The starting design is a 70-residue minibinder that lays its first helix and its strands against L-threonylcarbamoyladenylate synthase from a Candidatus Acetothermia bacterium.

Target sequence: MGAYIDLVQSMNVTGSEEEMQVLKESDERVYEALNLLLEMGGTLIFPTDTVYGIGGSPWDERALSLVSRLKGRDASQPFTLHLASLAAIEKFARLNEESRRALERFLPGQFTFILPATDAAPRASVLDGKVGIRVPSNPFFQSIMRKLDRPLFGTSVNRSGEEPLASIDMMIEQFSGVDLLIEGDTVAGVPSTIIDLTVDPPRALRGEIPEGL

Starting binder: MIRRIRLGGLTAEQLRRFYKAFKKELPDAKRPRPRVNEDGSFDVYFDVPEGDPLENVVPPDLLPHAEELQ

A model of the two together, with the target as the first chain:
Amino acid sequence: MGAYIDLVQSMNVTGSEEEMQVLKESDERVYEALNLLLEMGGTLIFPTDTVYGIGGSPWDERALSLVSRLKGRDASQPFTLHLASLAAIEKFARLNEESRRALERFLPGQFTFILPATDAAPRASVLDGKVGIRVPSNPFFQSIMRKLDRPLFGTSVNRSGEEPLASIDMMIEQFSGVDLLIEGDTVAGVPSTIIDLTVDPPRALRGEIPEGL
Amino acid sequence: MIRRIRLGGLTAEQLRRFYKAFKKELPDAKRPRPRVNEDGSFDVYFDVPEGDPLENVVPPDLLPHAEELQ
């Protein structure tokens, strides 16, 4: 009985090994840490050319569930797919000549394009047969994620209905259940323009239709 | 009656082998979060019930990497 009680009491002295780990995007350890995280499952906060995103592998059910809970988000809302290249888009979205031209002109960039989904698109990213696609232009995506060539589901780092967070300290405090935070050098702090390419003419759901579309 | 274990200094391949063994033995348990060290190796922390052999979840060649925490 005494040895049992002593053992139970000692278990309450566990350290900070479960804290969110923060790495700068320039840290040479990011590639392998991220590769392992996406392979084995987990969540991260990552920089984009707009705002910080929170997500993981779009097939990681635990990551999807955790992110929805942390944001207080309606589980029926789809998560945008974040891709590192235009070439990756055709796996998850159907393109015609007009949409292909739009994507080639405006991506990588601060746009989310809504497109018809293919059968390969993750269920968590599809609503009414449509998928939202981002190809961010920032170094994290155009370097590390391009080498990995794996999709991320992602959404802004904020509780639903609130402004996206810009402070790393606030993200750590409010989203402590996340496994990894990758700190970017520059994040614009302005959300993406959302364009629905599934209708003719294209419709802006957020922001304005850009010239040349 | 829980023993807290640090499995440290693992390569990515060793960590994958641990996770495979862990999932086989404890399929419903949450996978321990990895933490990358300055030298690029990985640490994981997990709990084992008192009386259970550590060998059930840790491959034999990885046992030297294990340390029971107080």

The binder's helix meets target Leu36 and Met40, its second strand hydrogen-bonds to target Gln21, and its arginines pair with surrounding acidic residues. All structures and binding outcomes here are computed predictions, not lab measurements. Each step mutates the reference, meaning the best binder so far.

## Step 1: Glu38

Q: Binder loop residue Glu38 only grazes target Arg29. What would you anticipate from Glu38 to Pro?

A: Essentially no change in predicted binding, so the reference stays. Proline grazes Arg29 too, suggesting that the charge contributes little.

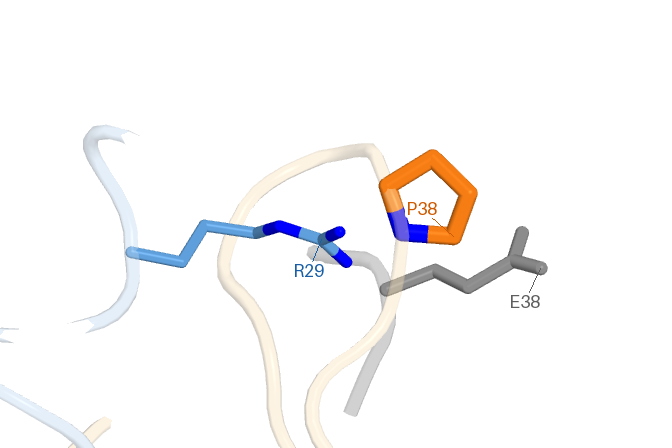
Glu38 to Pro, with the old side chain gray, the new one orange and target Arg29 blue. Dashes in these pictures mark polar contacts in a single prediction; some don't hold up in repeat predictions, and the text doesn't count them.

## Step 2: Ile2

Q: Ile2, on the binder's first strand, rests against target Met11. Is binding better with Ile2 to Phe?

A: No, it is predicted to be about the same, and isoleucine stays. The ring also meets Met11, apparently gaining nothing from its bulk.

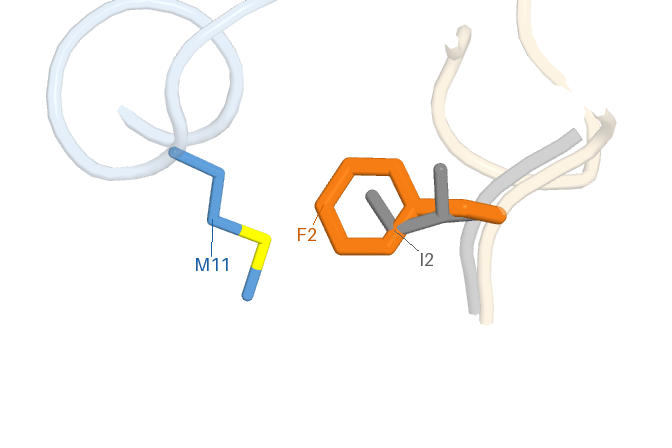
Ile2 to Phe beside target Met11, with the old binder overlaid on the new pose.

## Step 3: Ile2, Arg35, Val36

Q: Binder Ile2 touches target Met11. On the second strand, Arg35 contacts target Gln21, while Val36 bonds to it through the backbone and nestles against target Leu23 and Arg29. Which way do Ile2 to Arg, Arg35 to Lys and Val36 to Pro push binding?

A: Sharply downward in the prediction, so all are discarded. No reliable placement of the binder emerges. Proline lacks a backbone NH and may break the strand's hydrogen bonding, though its effect is not isolated.

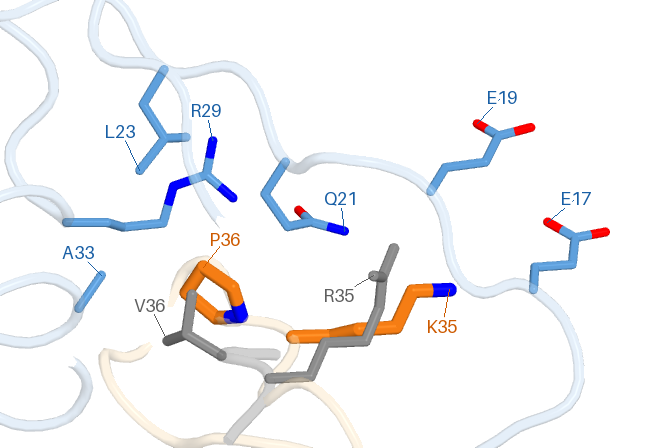
Val36 to Pro and Arg35 to Lys near target Gln21, Leu23 and Arg29.

## Step 4: Gln70

Q: The binder's last residue has no lasting target contact. Following Gln70 to Trp, how does the design compare with the reference?

A: It is predicted to bind comparably and is not kept. Tryptophan also finds no steady partner, probably lying too far away.

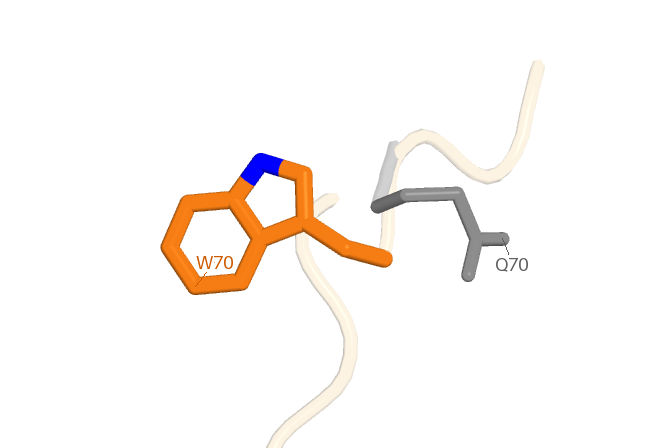
Gln70 to Trp in overlay, with no target residue close enough to draw.

## Step 5: Met1, Arg4, Arg31

Q: Binder Met1 has no steady partner, Arg4 forms salt bridges with target Glu17 and Glu18, and loop residue Arg31 bonds to target Gly41's backbone. Do Met1 to Gly, Arg4 to Asp and Arg31 to Asn tighten or loosen the complex?

A: They loosen the modelled complex and are dropped. None of the new residues holds the target, and the shifted binder loses Arg33's salt bridge to target Asp179. Placing aspartate near glutamates is a plausible cause.

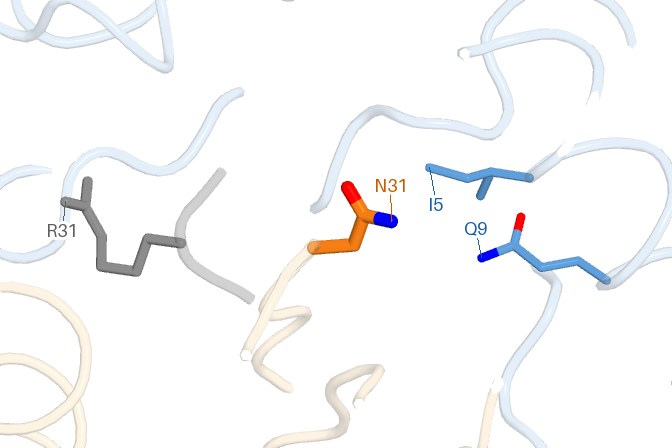
Arg31 to Asn in overlay, with target Ile5 and Gln9.

## Step 6: Ala12, Leu15, Arg16

Q: On the binder's helix, Ala12 touches target Glu32, Leu15 and Arg16 touch target Leu36, and Arg16 pairs with target Glu32 and Glu39. Briefly, what do Ala12 to Thr, Leu15 to Asp and Arg16 to Val do?

A: They greatly impair predicted binding and are rejected. The binder finds no dependable position, probably because salt bridges vanish while a charge arrives at a hydrophobic patch.

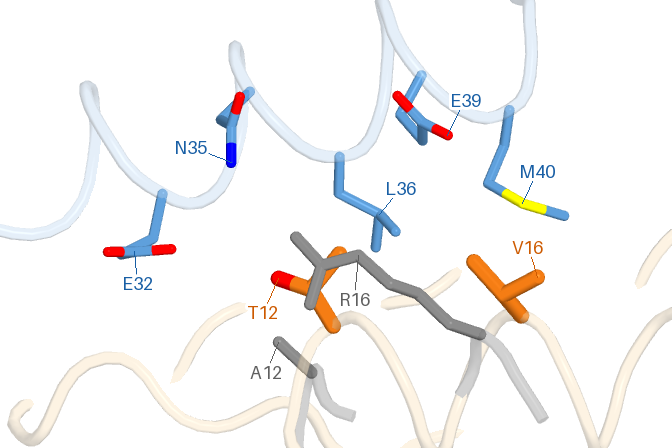
Arg16 to Val and Ala12 to Thr near target Glu32, Leu36 and Glu39.

## Step 7: Met1, Arg31, Arg33

Q: Binder Met1 is unengaged, and Arg31 bonds to target Gly41. Second-strand Arg33 pairs with target Asp179 and bonds to the backbones of target Glu18 and Gly177. What would you expect from Met1 to Glu, Arg31 to Glu and Arg33 to Trp?

A: Essentially no predicted change, so the reference stands. The pose shifts and Trp33 merely brushes the target, but Glu31 gains a salt bridge with target Arg62, which may compensate.

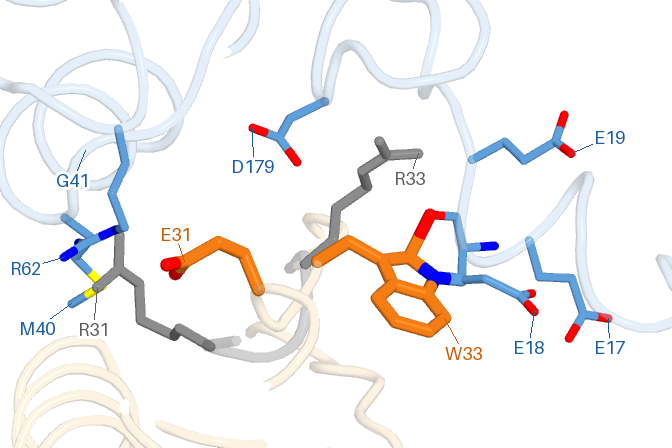
Arg33 to Trp and Arg31 to Glu near target Glu18, Arg62 and Asp179.

## Step 8: Tyr19

Q: Tyr19, on the binder's helix, lies against target Met40. Does Tyr19 to Phe give better binding?

A: Yes, far better in the prediction, and this becomes the reference. The ring stays on Met40 as the binder shifts, bringing Val36 against target Ala33 and Arg31 into a salt bridge with target Asp179. Tyrosine's hydroxyl may have hindered this seating.

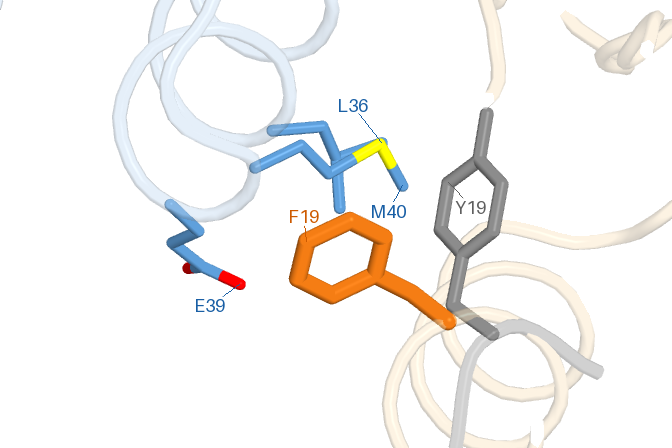
Tyr19 to Phe beside target Leu36, Glu39 and Met40.

## Step 9: Lys30, Arg35, Gly40

Q: Binder Lys30 and third-strand Gly40 skim target Arg62 and Arg29 respectively, while Arg35 contacts target Gln21 and Glu19's backbone. In which direction do Lys30 to Trp, Arg35 to Leu and Gly40 to Gln push binding?

A: Predicted binding falls steeply, and none is kept. Trp30 reaches target Val8, Gln40 makes only glancing contacts, and Leu35 loses the Glu19 hydrogen bond. The shift also puts binder Arg31 near target Arg62, where repulsion may contribute.

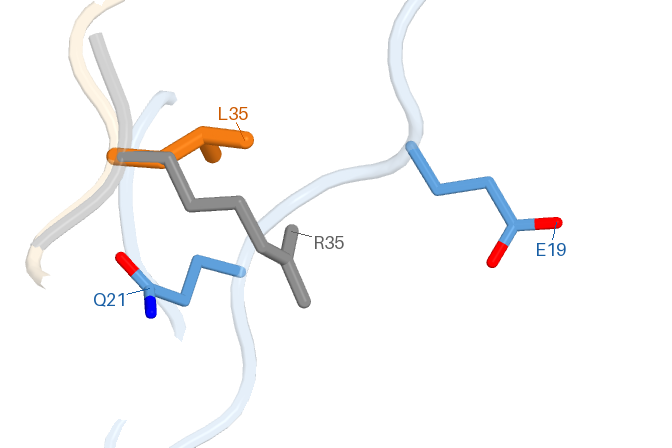
Arg35 to Leu in overlay, with target Glu19 and Gln21.

## Step 10: Lys30, Arg31, Phe42

Q: Binder Lys30 skims target Arg62, Arg31 contacts target Gly41 and Asp179, and third-strand Phe42 covers target Glu32, Ala33 and Leu36. Following Lys30 to Pro, Arg31 to Asn and Phe42 to Tyr, how does the binder compare?

A: It is predicted to bind better and becomes the reference. Pro30 meets target Val8, and Asn31 bonds to target Met40's backbone. Tyr42 keeps the ring's packing and adds hydrogen bonds to Glu32 and Ala33's backbone. Any of these could help.

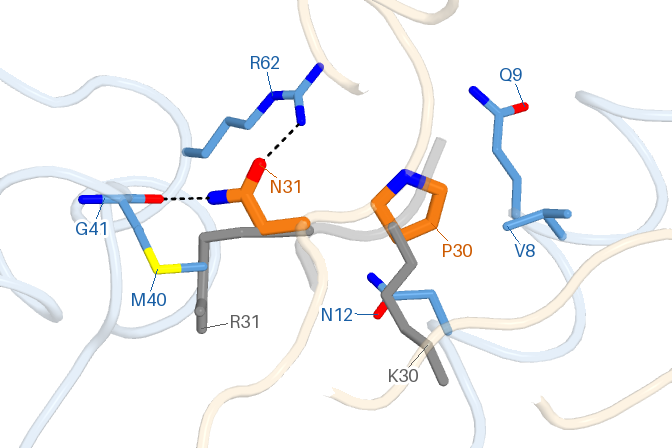
Arg31 to Asn and Lys30 to Pro in overlay, near target Val8, Met40 and Arg62.

## Step 11: Arg4, Pro30, Pro49

Q: Binder Arg4 now lacks a steady partner, while Pro30 touches target Val8 and third-strand Pro49 touches target Tyr4. Do Arg4 to Asn, Pro30 to His and Pro49 to Tyr tighten or loosen the complex?

A: They greatly loosen the modelled complex and are discarded. None makes lasting contact, and binder Pro27 and Ala29 lose backbone bonds to target Arg62. The prolines may have supplied useful rigidity as well as packing.

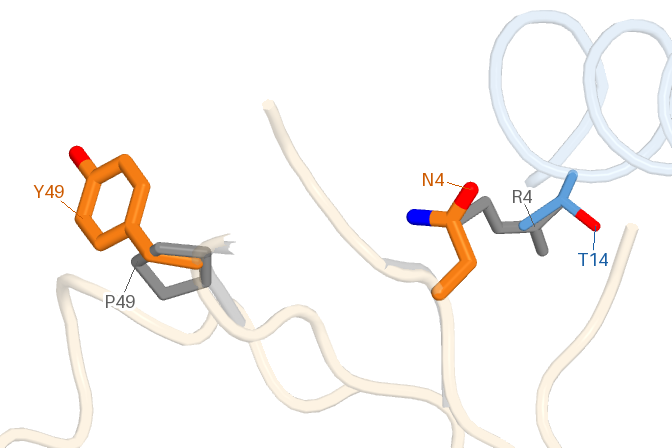
Arg4 to Asn and Pro49 to Tyr in overlay, with target Thr14.

## Step 12: Ile2, Phe19, Asp52

Q: Binder Ile2 now touches target Leu7, Phe19 rests on target Met40, and loop residue Asp52 is unengaged. In short, how do Ile2 to Thr, Phe19 to His and Asp52 to Glu affect binding?

A: They improve predicted binding and carry forward. His19 keeps the Met40 packing and hydrogen-bonds to its backbone, while binder Arg33 and Arg35 gain bonds to the target backbone. Thr2 and Glu52 have no steady contacts, so histidine is the likeliest contributor, though untested alone.

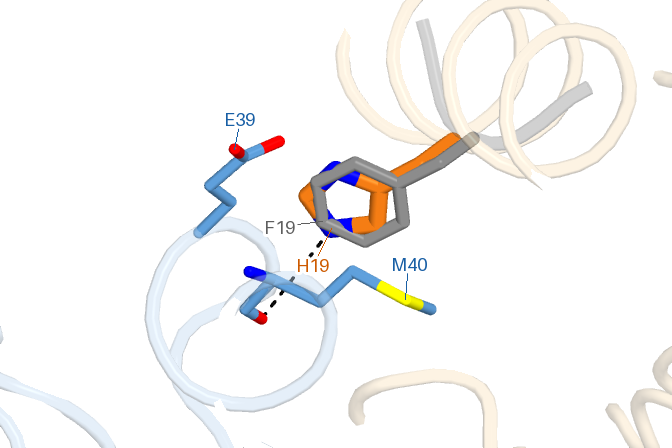
Phe19 to His beside target Glu39 and Met40.

## Step 13: Arg4, Leu15, Pro30

Q: Binder Arg4 now pairs with target Glu18, Leu15 meets target Met40, and Pro30 grazes target Arg62. What would you anticipate from Arg4 to Glu, Leu15 to Ala and Pro30 to Ala?

A: A large predicted decline, so the reference stays. Glu4 contacts target Gly15 instead, Ala15 meets target Leu36, and binder Pro27 releases Arg62. The lost salt bridge, smaller hydrophobic side chain and freer loop could all matter.

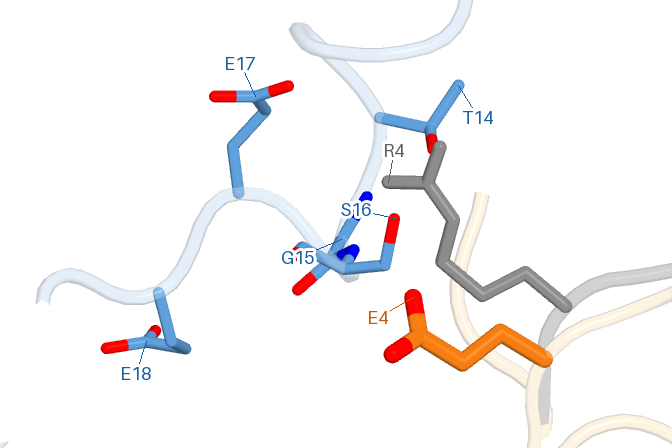
Arg4 to Glu near target Gly15, Glu17 and Glu18.

## Step 14: His19, Asp28, Arg33

Q: Binder His19 holds target Met40, Asp28's backbone bonds to target Arg62, and Arg33 engages target Asp179 and the backbones of Glu18, Ser176 and Val178. Which way do His19 to Arg, Asp28 to Pro and Arg33 to Lys move binding?

A: Far downward in the model, and they are dropped. Arg19 pairs with target Glu39, which binder Arg16 gives up. Pro28 loses Arg62, and Lys33 retains only Asp179. The missing hydrogen bonds probably contribute.

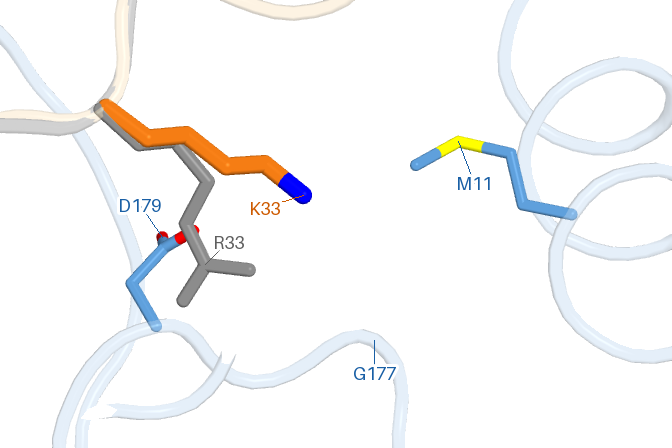
Arg33 to Lys in overlay, with target Met11, Gly177 and Asp179.

## Step 15: Ala29, Arg33, Gly40

Q: Binder Ala29's backbone bonds to target Arg62, Arg33 holds its network around target Asp179, and Gly40 skims target Arg29 and Glu32. After Ala29 to Phe, Arg33 to Lys and Gly40 to Tyr, how does the binder compare?

A: It is predicted to bind far worse, so the reference stands. Phe29 keeps its bond, Lys33 keeps the salt bridge but trades its backbone partners for target Gly177, and Tyr40 presses on Arg29. Binder Asn31 loses its bond to target Met40. Added bulk or the thinner network may unseat the binder.

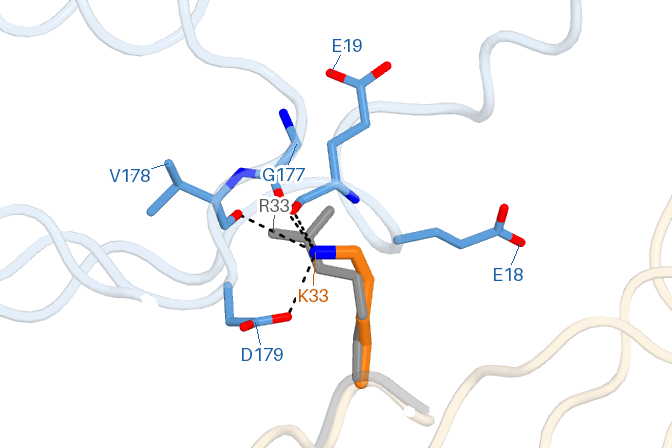
Arg33 to Lys in overlay, near target Glu18, Gly177 and Asp179.

## What the predictions favor

The best design comes from step 12 and is predicted to bind far better than the start. It carries Thr2, His19, Pro30, Asn31, Tyr42 and Glu52.

Final binder: MTRRIRLGGLTAEQLRRFHKAFKKELPDAPNPRPRVNEDGSYDVYFDVPEGEPLENVVPPDLLPHAEELQ

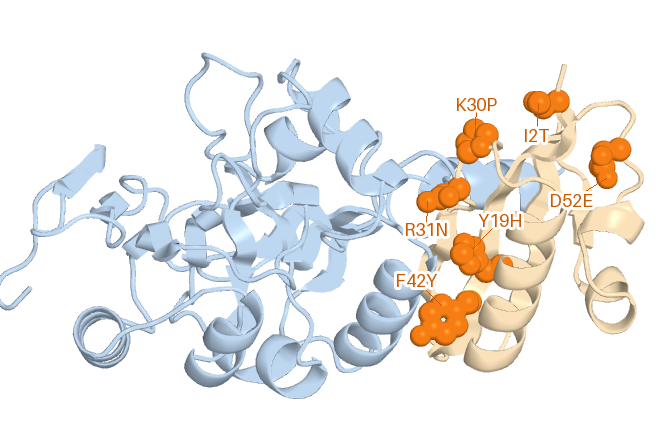
The final complex, target pale blue and binder pale orange, with side chains that differ from the start as orange spheres.

The predictions favor covering target Leu36, Leu37 and Met40 with nonpolar binder residues such as Ala12, Leu15 and Pro34, with Val36 anchoring the strand. Position 19 suits a ring shorter than tyrosine, and phenylalanine there is the only gain traced to a single mutation. His19, Asn31 and Tyr42 add hydrogen bonds to the target backbone. Around this core, binder arginines 4, 16, 33 and 35 reach acidic side chains or backbone oxygens, while the backbone of residues 27 to 29 holds target Arg62.

The cautions are less certain, since they come from combined mutations. The predictions disfavor acids at binder positions 4 and 15, proline at 28 or 36, bulk at 40, losing Pro30 once it is in place, and lysine at 33, even though it preserves the charge.